The target was an IrrE N-terminal-like domain-containing protein from Desulfallaceae, and the sequence used may represent a single domain of it. The binder was an 80-residue helical minibinder. All structures and binding effects described here came from computation rather than measurement.

Target sequence: MAERVYQFLINFVANCNISVVYLPLKQITGYDINGLFIHSDIHDSIFIDEDLPLAKKCFVLAHELGHYVLHRRYMNGIWAKSYCLKNNKSWKMRKEAEADRFAYRLLVLVKKLILNGSRRGYRGVYRTYRIAK

Starting binder sequence: MTLEEDKALFRELDANNGPRETSIAILRVAFDIMDRIAAIDDSGDDSDDARRERASLEAREFFWVDALSDVYRRAQEAAQ

A model of the two together, with the target as the first chain:
């Protein structure tokens, strides 16, 4: 199940022209960071800690995709959930909660689509979240 | 460090390294900048000097975000 969910998410992210990059994020940053969303007018990227087990990579992908869908219009910059804990900035913490909720809902939807084998569900995800394919 | 020094550093990193090594260096600098901004915010220092330093750090943060994005935009285009 986790591998099929991962492949679905990777294909979905690729269709959004988002680069997925694997790096030792915890070693690089010194924070317990599992993933980053990086938005600029030039390009969007999702960074995932390369040492995560597959199920956590799936959640990180879904969470960072939440920032792409919901939050990229607010600012260029770096979205990093665990970094926000130190800053205690309530609006960023609310956005992190929104990305978590997005991730949970997306993963439920993707698992249902995989169990039903429906290509129509792919289009439903794009339509539900207002993403051009 | 200044924004012009940042630009010079990025040109050197980009010219001498692949995307992985360049992005590791960029992330280290970006998080150092983010830590410095957080320290100003945590201090409660609202002086003109602190506001000016914070604005300078924010400009440098935006530069490095754009630099990192440019690395992977180019890598994606090269793969096509």
């Amino acid at each position: 199940m986790a591998e099929r969910v991962y492949q679905f998410l990777i294909n979905f992210v690729a269709n959004c022209n988002i680069s997925v990059v694997y790096l030792p994020l915890k070693q690089i940053t010194g924070y317990d960071i599992n993933g980053l969303f990086i938005h600029s007018d030039i390009h969007d990227s999702i960074f995932i800690d390369e040492d995560l087990p597959l199920a956590k990579k799936c959640f990180v992908l879904a969470h960072e995709l939440g920032h792409y869908v919901l939050h990229r219009r607010y600012m260029n910059g770096i979205w990093a959930k665990s970094y926000c804990l130190k800053n205690n900035k309530s609006w960023k913490m609310r956005k992190e909660a929104e990305a978590d909720r997005f991730a949970y809902r997306l993963l439920v939807l993707v698992k249902k689509l995989i169990l039903n084998g429906s290509r129509r569900g792919y289009r439903g995800v794009y339509r539900t979240y207002r993403i051009a394919k | 460090m200044t924004l012009e020094e940042d630009k010079a550093l990025f040109r050197e990193l980009d010219a001498n390294n692949g995307p992985r090594e360049t992005s590791i260096a960029i992330l280290r600098v970006a998080f150092d900048i983010m830590d410095r901004i957080a320290a100003i915010d945590d201090s409660g220092d609202d002086s003109d000097d602190a506001r000016r330093e914070r604005a300078s750090l924010e400009a440098r943060e935006f530069f490095w975000v754009d630099a990192l994005s440019d690395v992977y935009r180019r890598a994606q285009e090269a793969a096509q």

The site spanned strands, helices and loops of the target. Its strands contributed V21, L23, L36, I38, H43, F47 and I78, its helices I28, T29 and Y83, and its loops Y31, I33, I42, E50 and K89. The binder lay against this surface with its second and third helices. Each mutant carried one edit and was compared with the reference, meaning the best design up to that point, which was initially the starting binder.

The edit L68Y replaced a leucine in the binder's third helix that rested against target I38 and F47. The resulting mutant was predicted to be a far looser binder than the reference. It could not be placed on the target with confidence, so its contacts were unknown. Tyrosine was probably too large for the space between these nonpolar side chains, and its hydroxyl may have lacked a partner.

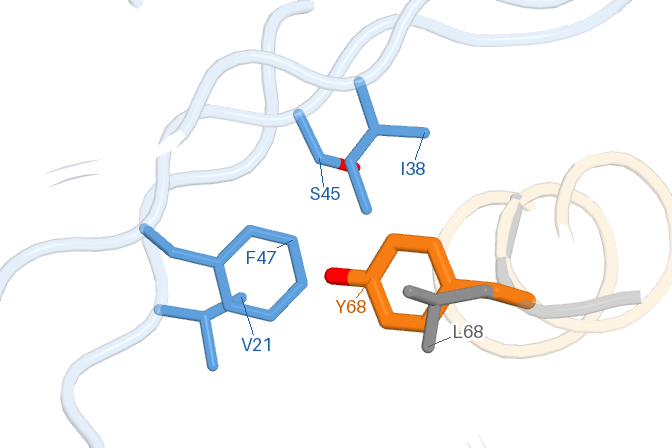
The L68Y edit beside target V21, I38, S45 and F47, with the old side chain in gray, the new one in orange and target residues in blue. Dashes in these pictures mark polar contacts in a single prediction; only those that persist from model to model count as bonds in the text.

Further along the same helix, R73V shortened an arginine that lay against target I42 and H43. In the modelled complex, this was an affinity-reducing change. Valine kept both contacts, but binder D66 lost touch with target I42, and binder S69 shifted its packing from H43 to I42. Although binder L27 also gained a contact with target I28, the long arginine seemed to support the local arrangement better.

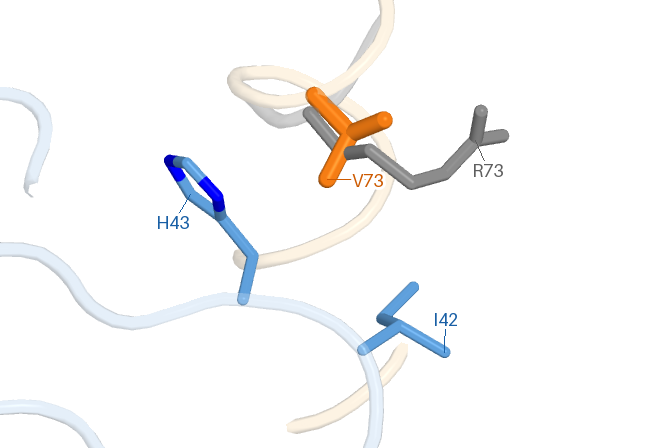
The R73V edit with target I42 and H43.

In the second helix, L27R introduced a charge where leucine had contacted target F47. Relative to the reference, it made the predicted interaction far weaker. No reliable binding arrangement emerged. The surrounding target side chains were hydrophobic, so the likely cost was burying a long, charged group with nothing to compensate for it.

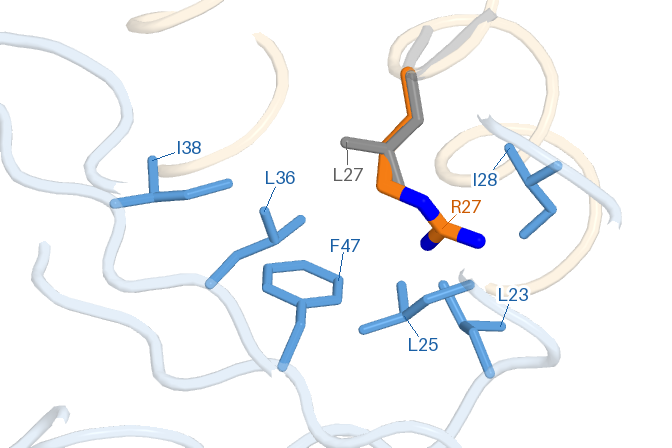
The L27R edit, superimposed on the reference pose, with target L23, L25, I28, L36, I38 and F47.

The edit A30L enlarged a second-helix alanine that only grazed target I78. The mutant was computed to bind far more tightly and became the new reference. Leucine now sat firmly against I78, although binder L27 loosened its contact with target F47. The longer side chain presumably filled space that alanine had left open, burying more nonpolar surface. Subsequent mutants all carried A30L as their background.

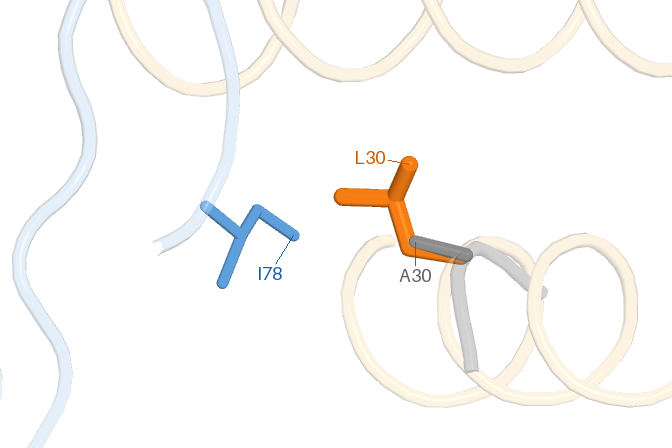
The A30L edit with target I78.

Binder S23, also in the second helix, made only marginal contact with target L23 before the edit S23M. For the complex, the edit was predicted to reduce affinity sharply. The mutant's placement was too uncertain to interpret. A light contact evidently did not guarantee spare room, and methionine may have pushed the helix away from the target.

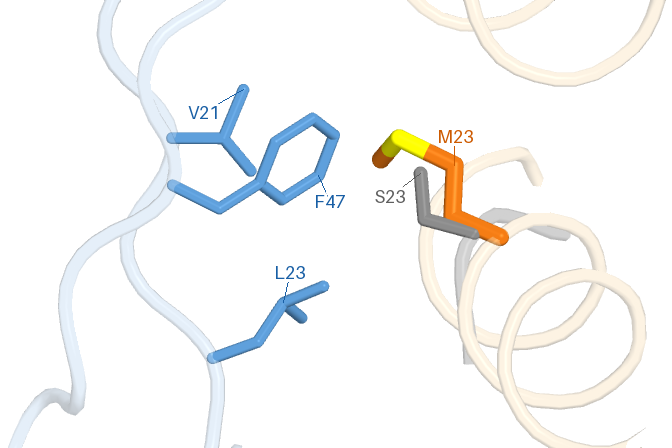
The S23M edit with target V21, L23 and F47.

The edit A38D placed a carboxylate on a second-helix position whose alanine lay just within reach of target Y83 and N87. It made the modelled interaction weaker than that of the reference. Yet aspartate contacted and hydrogen-bonded to Y83 and formed a salt bridge with target K89. These contacts did not explain the loss, though the cost of stripping water from the charge, or repulsion from binder D35 and D41, could have outweighed them.

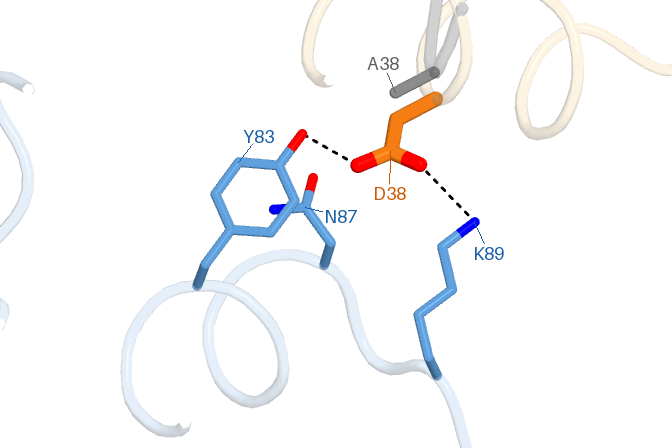
The A38D edit with target Y83, N87 and K89.

The next mutant carried L27Y, at a binder leucine that now lightly brushed target L23, L25, I28, L36, I38 and F47. It was predicted to be a much looser binder than the reference. As with arginine at this position, no dependable pose was found. Both results suggested an enclosed hydrophobic space that admitted leucine but not a larger side chain with a polar tip.

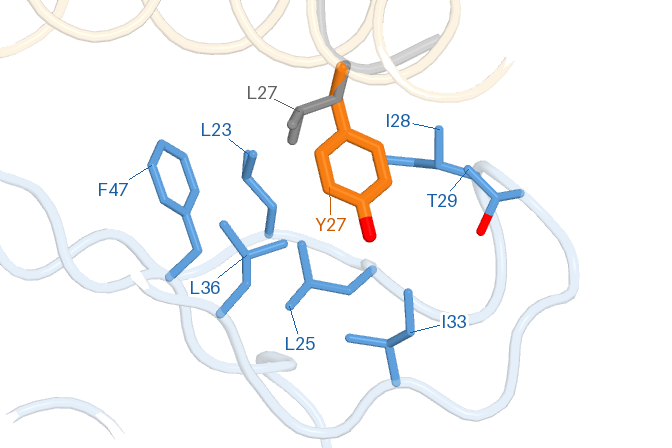
The L27Y edit with target L23, L25, I28, T29, I33, L36 and F47.

The edit D35L removed a second-helix aspartate that lay against target Y31 and hydrogen-bonded to both Y31 and Y83, with a further backbone hydrogen bond to Y83. In the computed complex, this change lowered affinity. Leucine still touched Y31, but the hydrogen bonds disappeared, and binder F31 lost contact with Y83. A new contact between binder S69 and target I42 did not make up the difference. The two tyrosines appeared to favor a hydrogen-bond acceptor over additional hydrophobic surface.

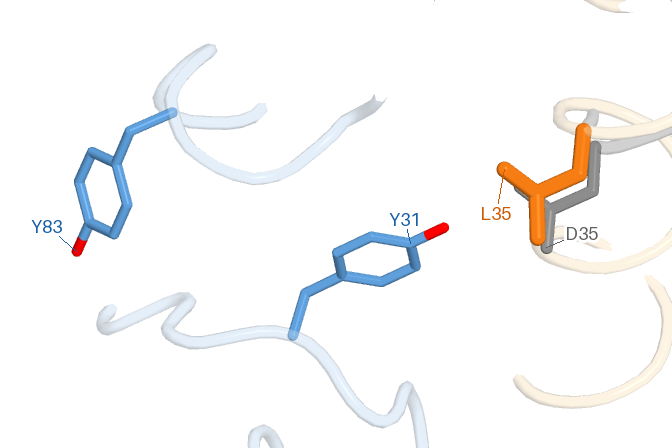
The D35L edit with target Y31 and Y83.

In the third helix, V65L added one carbon to a valine that sat against target G77. Relative to the reference, the predicted interaction became far weaker. Leucine reached both G77 and I78, binder L27 regained target F47, and binder Q76 hydrogen-bonded to target H43, but binder L68 lost its contact with target I38. Because glycine allows a close approach to the backbone, the longer side chain may have acted as a wedge that lifted L68 from its seat.

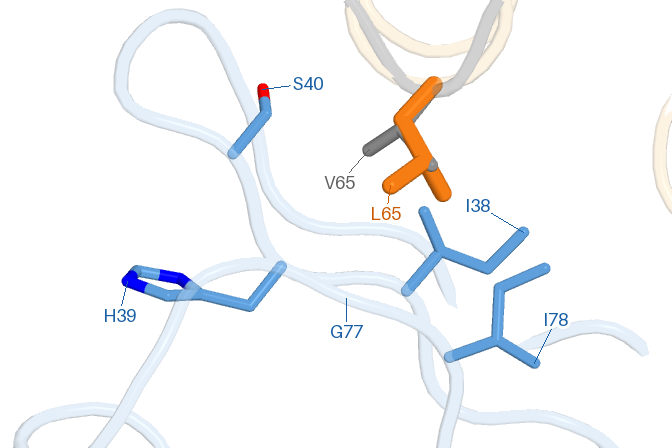
The V65L edit with target I38, H39, S40, G77 and I78.

The edit A38S added a hydroxyl to the binder alanine on the fringe of target Y83 and N87. The mutant was expected to bind about as tightly as the reference, and the edit was not retained. Serine hydrogen-bonded to Y83, and binder L27 regained contact with target F47. Neither serine nor aspartate had therefore profited from bonding to Y83, perhaps because the bond merely replaced one with water, while only aspartate bore the added cost of a charge.

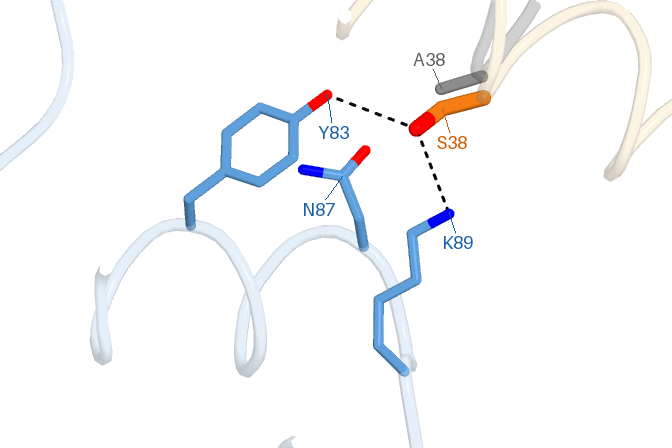
The A38S edit with target Y83, N87 and K89.

The edit F31L altered a second-helix phenylalanine that contacted target T29, Y31, I33, L36 and Y83. For the modelled complex, it was a strongly affinity-reducing change. Leucine retained T29, Y31 and Y83 but no longer reached I33 or L36, and binder D35 stopped packing against target Y31. Binder Q76 gained hydrogen bonds to target S19 and H43. Hydrophobicity alone seemed insufficient here, as the pocket apparently needed the reach of the full ring.

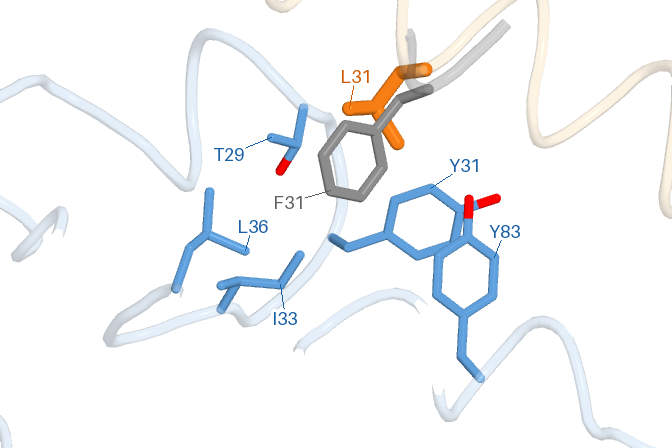
The F31L edit with target T29, Y31, I33, L36 and Y83.

With R73H, an imidazole replaced the binder arginine lying against target I42 and H43. The edit made the computed interaction far weaker. Histidine touched only H43, binder D66 lost I42, and binder S69 lost both its packing against H43 and its hydrogen bond to that residue's backbone. Both replacements for R73 thus disturbed the neighboring contacts, and the loss of that hydrogen bond may explain why histidine fared worse than valine.

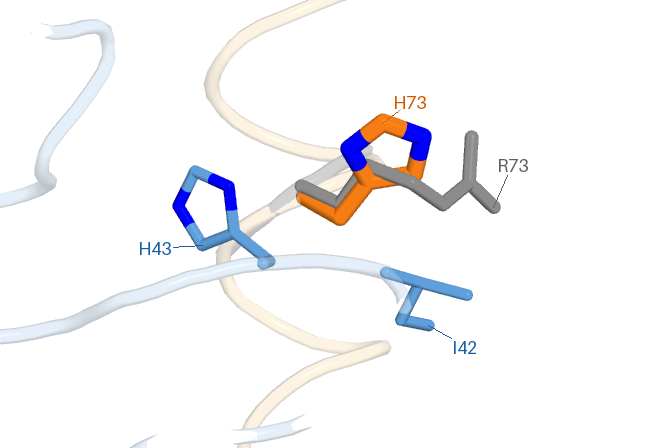
The R73H edit with target I42 and H43.

The edit F31H put a smaller, polar ring in place of the binder phenylalanine nestled among target T29, Y31, I33, L36 and Y83. The mutant was predicted to bind far more loosely than the reference. Histidine touched T29 and Y31 and hydrogen-bonded to Y83 and the T29 backbone, but missed I33 and L36. Binder D35 exchanged its hydrogen bonds to Y83 for a salt bridge with target K86, and binder Q76 again bonded to target S19 and H43. New polar contacts apparently could not replace the hydrophobic filling that leucine had also failed to supply.

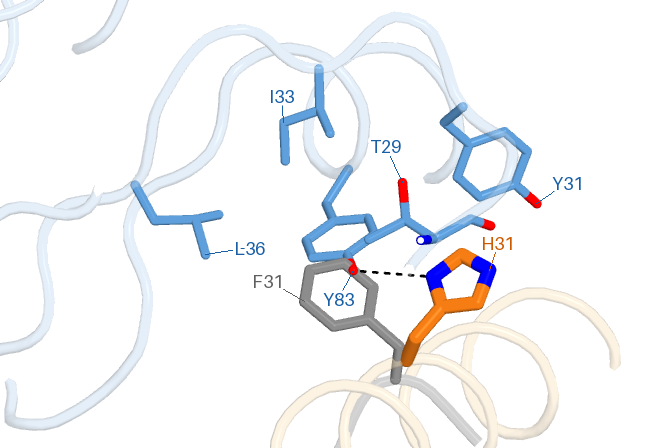
The F31H edit with target T29, Y31, I33, L36 and Y83.

The edit F31D exchanged the same binder ring, with its contacts to that largely nonpolar pocket, for a short acidic side chain. It was computed to lower affinity greatly. The complex could not be modelled with confidence. Aspartate probably left the pocket emptier still while bringing a charge into it, consistent with the other replacements at this position.

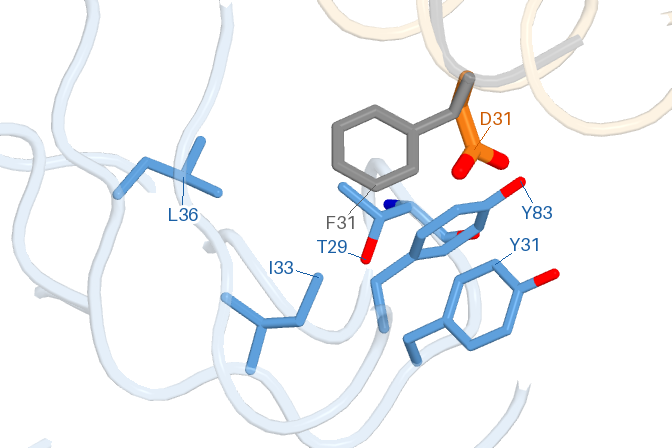
The F31D edit, superimposed on the reference pose, with target T29, Y31, I33, L36 and Y83.

The edit S23I placed a branched hydrophobic residue where binder serine skimmed target L23. Relative to the reference, it weakened the predicted interaction severely. Again, no trustworthy pose resulted. Since flexible methionine and branched isoleucine behaved alike, the likely constraint was size.

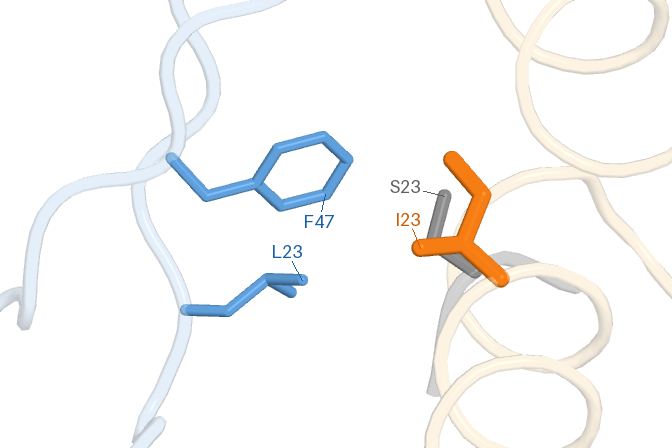
The S23I edit with target L23 and F47.

The edit L30W further enlarged the binder leucine that rested on target I78. The resulting mutant was modelled as a far looser binder than the reference. Tryptophan still contacted I78, but the binder shifted on the target, separating binder F31 from target L36 and binder D35 from its packing against target Y31. The space that alanine underfilled and leucine suited seemed too small for an indole.

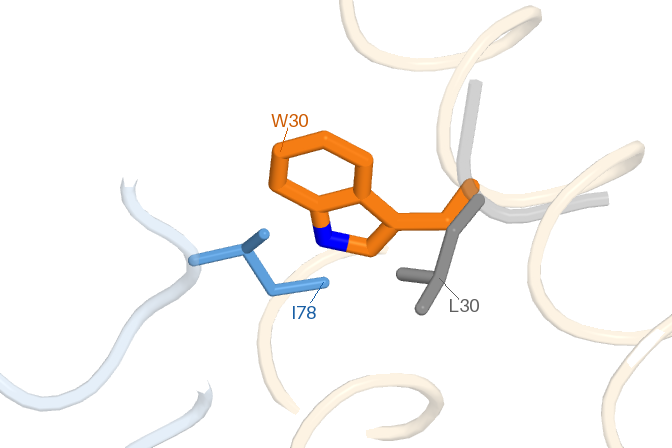
The L30W edit with target I78.

The edit R20Y replaced a second-helix arginine that lay along target L23, hydrogen-bonded to the backbone of target Y22 and formed a salt bridge with target E50. In the predicted complex, this change reduced affinity by a large margin. Tyrosine kept only the L23 contact. It could evidently imitate the nonpolar stem of arginine but not the charged tip, whose two polar interactions probably anchored this end of the helix.

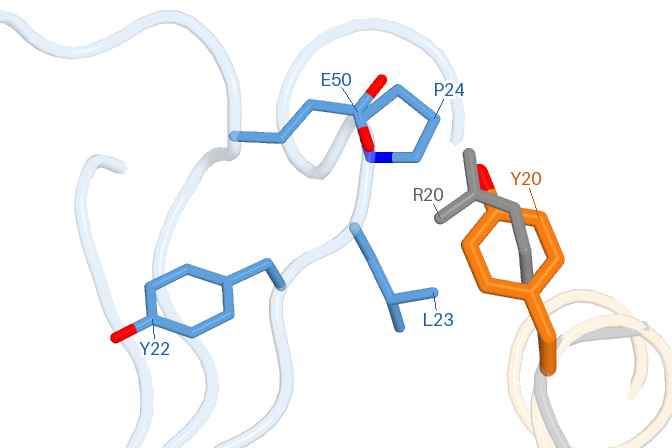
The R20Y edit with target Y22, L23, P24 and E50.

In the third helix, Y72V trimmed a tyrosine that contacted target V21 and F47. It made the predicted interaction stronger, and the mutant became the new reference. Valine preserved both contacts, binder L27 regained F47, and binder S69 and D70 gained contacts with target I42, although binder R73 lost its own. The compact side chain may have let the helix settle more closely against the target's strands.

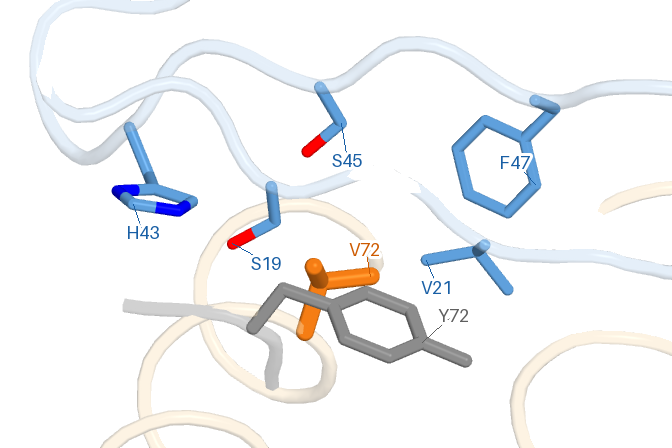
The Y72V edit with target S19, V21, H43, S45 and F47.

The best design overall therefore combined A30L and Y72V. Its interface was modelled with confidence, and it was predicted to bind far better than the starting binder.

Final binder sequence: MTLEEDKALFRELDANNGPRETSIAILRVLFDIMDRIAAIDDSGDDSDDARRERASLEAREFFWVDALSDVVRRAQEAAQ

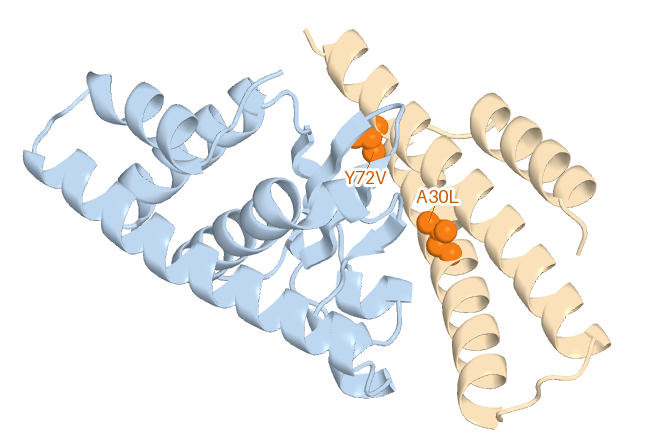
The whole final complex, with the target in pale blue, the binder in pale orange and the side chains that differ from the start as orange spheres.

Taken together, the predictions favored a hydrophobic core fitted closely to the available space. On the binder's second helix, this meant phenylalanine at position 31 to reach target I33 and L36, leucine at 27 near target I28 and F47, leucine at 30 against target I78, and a small residue at 23. On the third helix, it meant valine at 65 over target G77, leucine at 68 against target I38 and F47, and valine at 72 against target V21 and F47.

Around that core, the predictions favored particular polar partners: binder R20 for target E50 and the Y22 backbone, binder D35 for target Y31 and Y83, and binder R73 beside target H43. Alanine or serine served about equally at binder position 38. They disfavored extra bulk at binder positions 23, 27, 65 and 68, tryptophan at 30, a smaller or polar residue at 31, and charge at 27 or 38. An added hydrogen bond or salt bridge was not in itself a sign of better predicted binding to this target.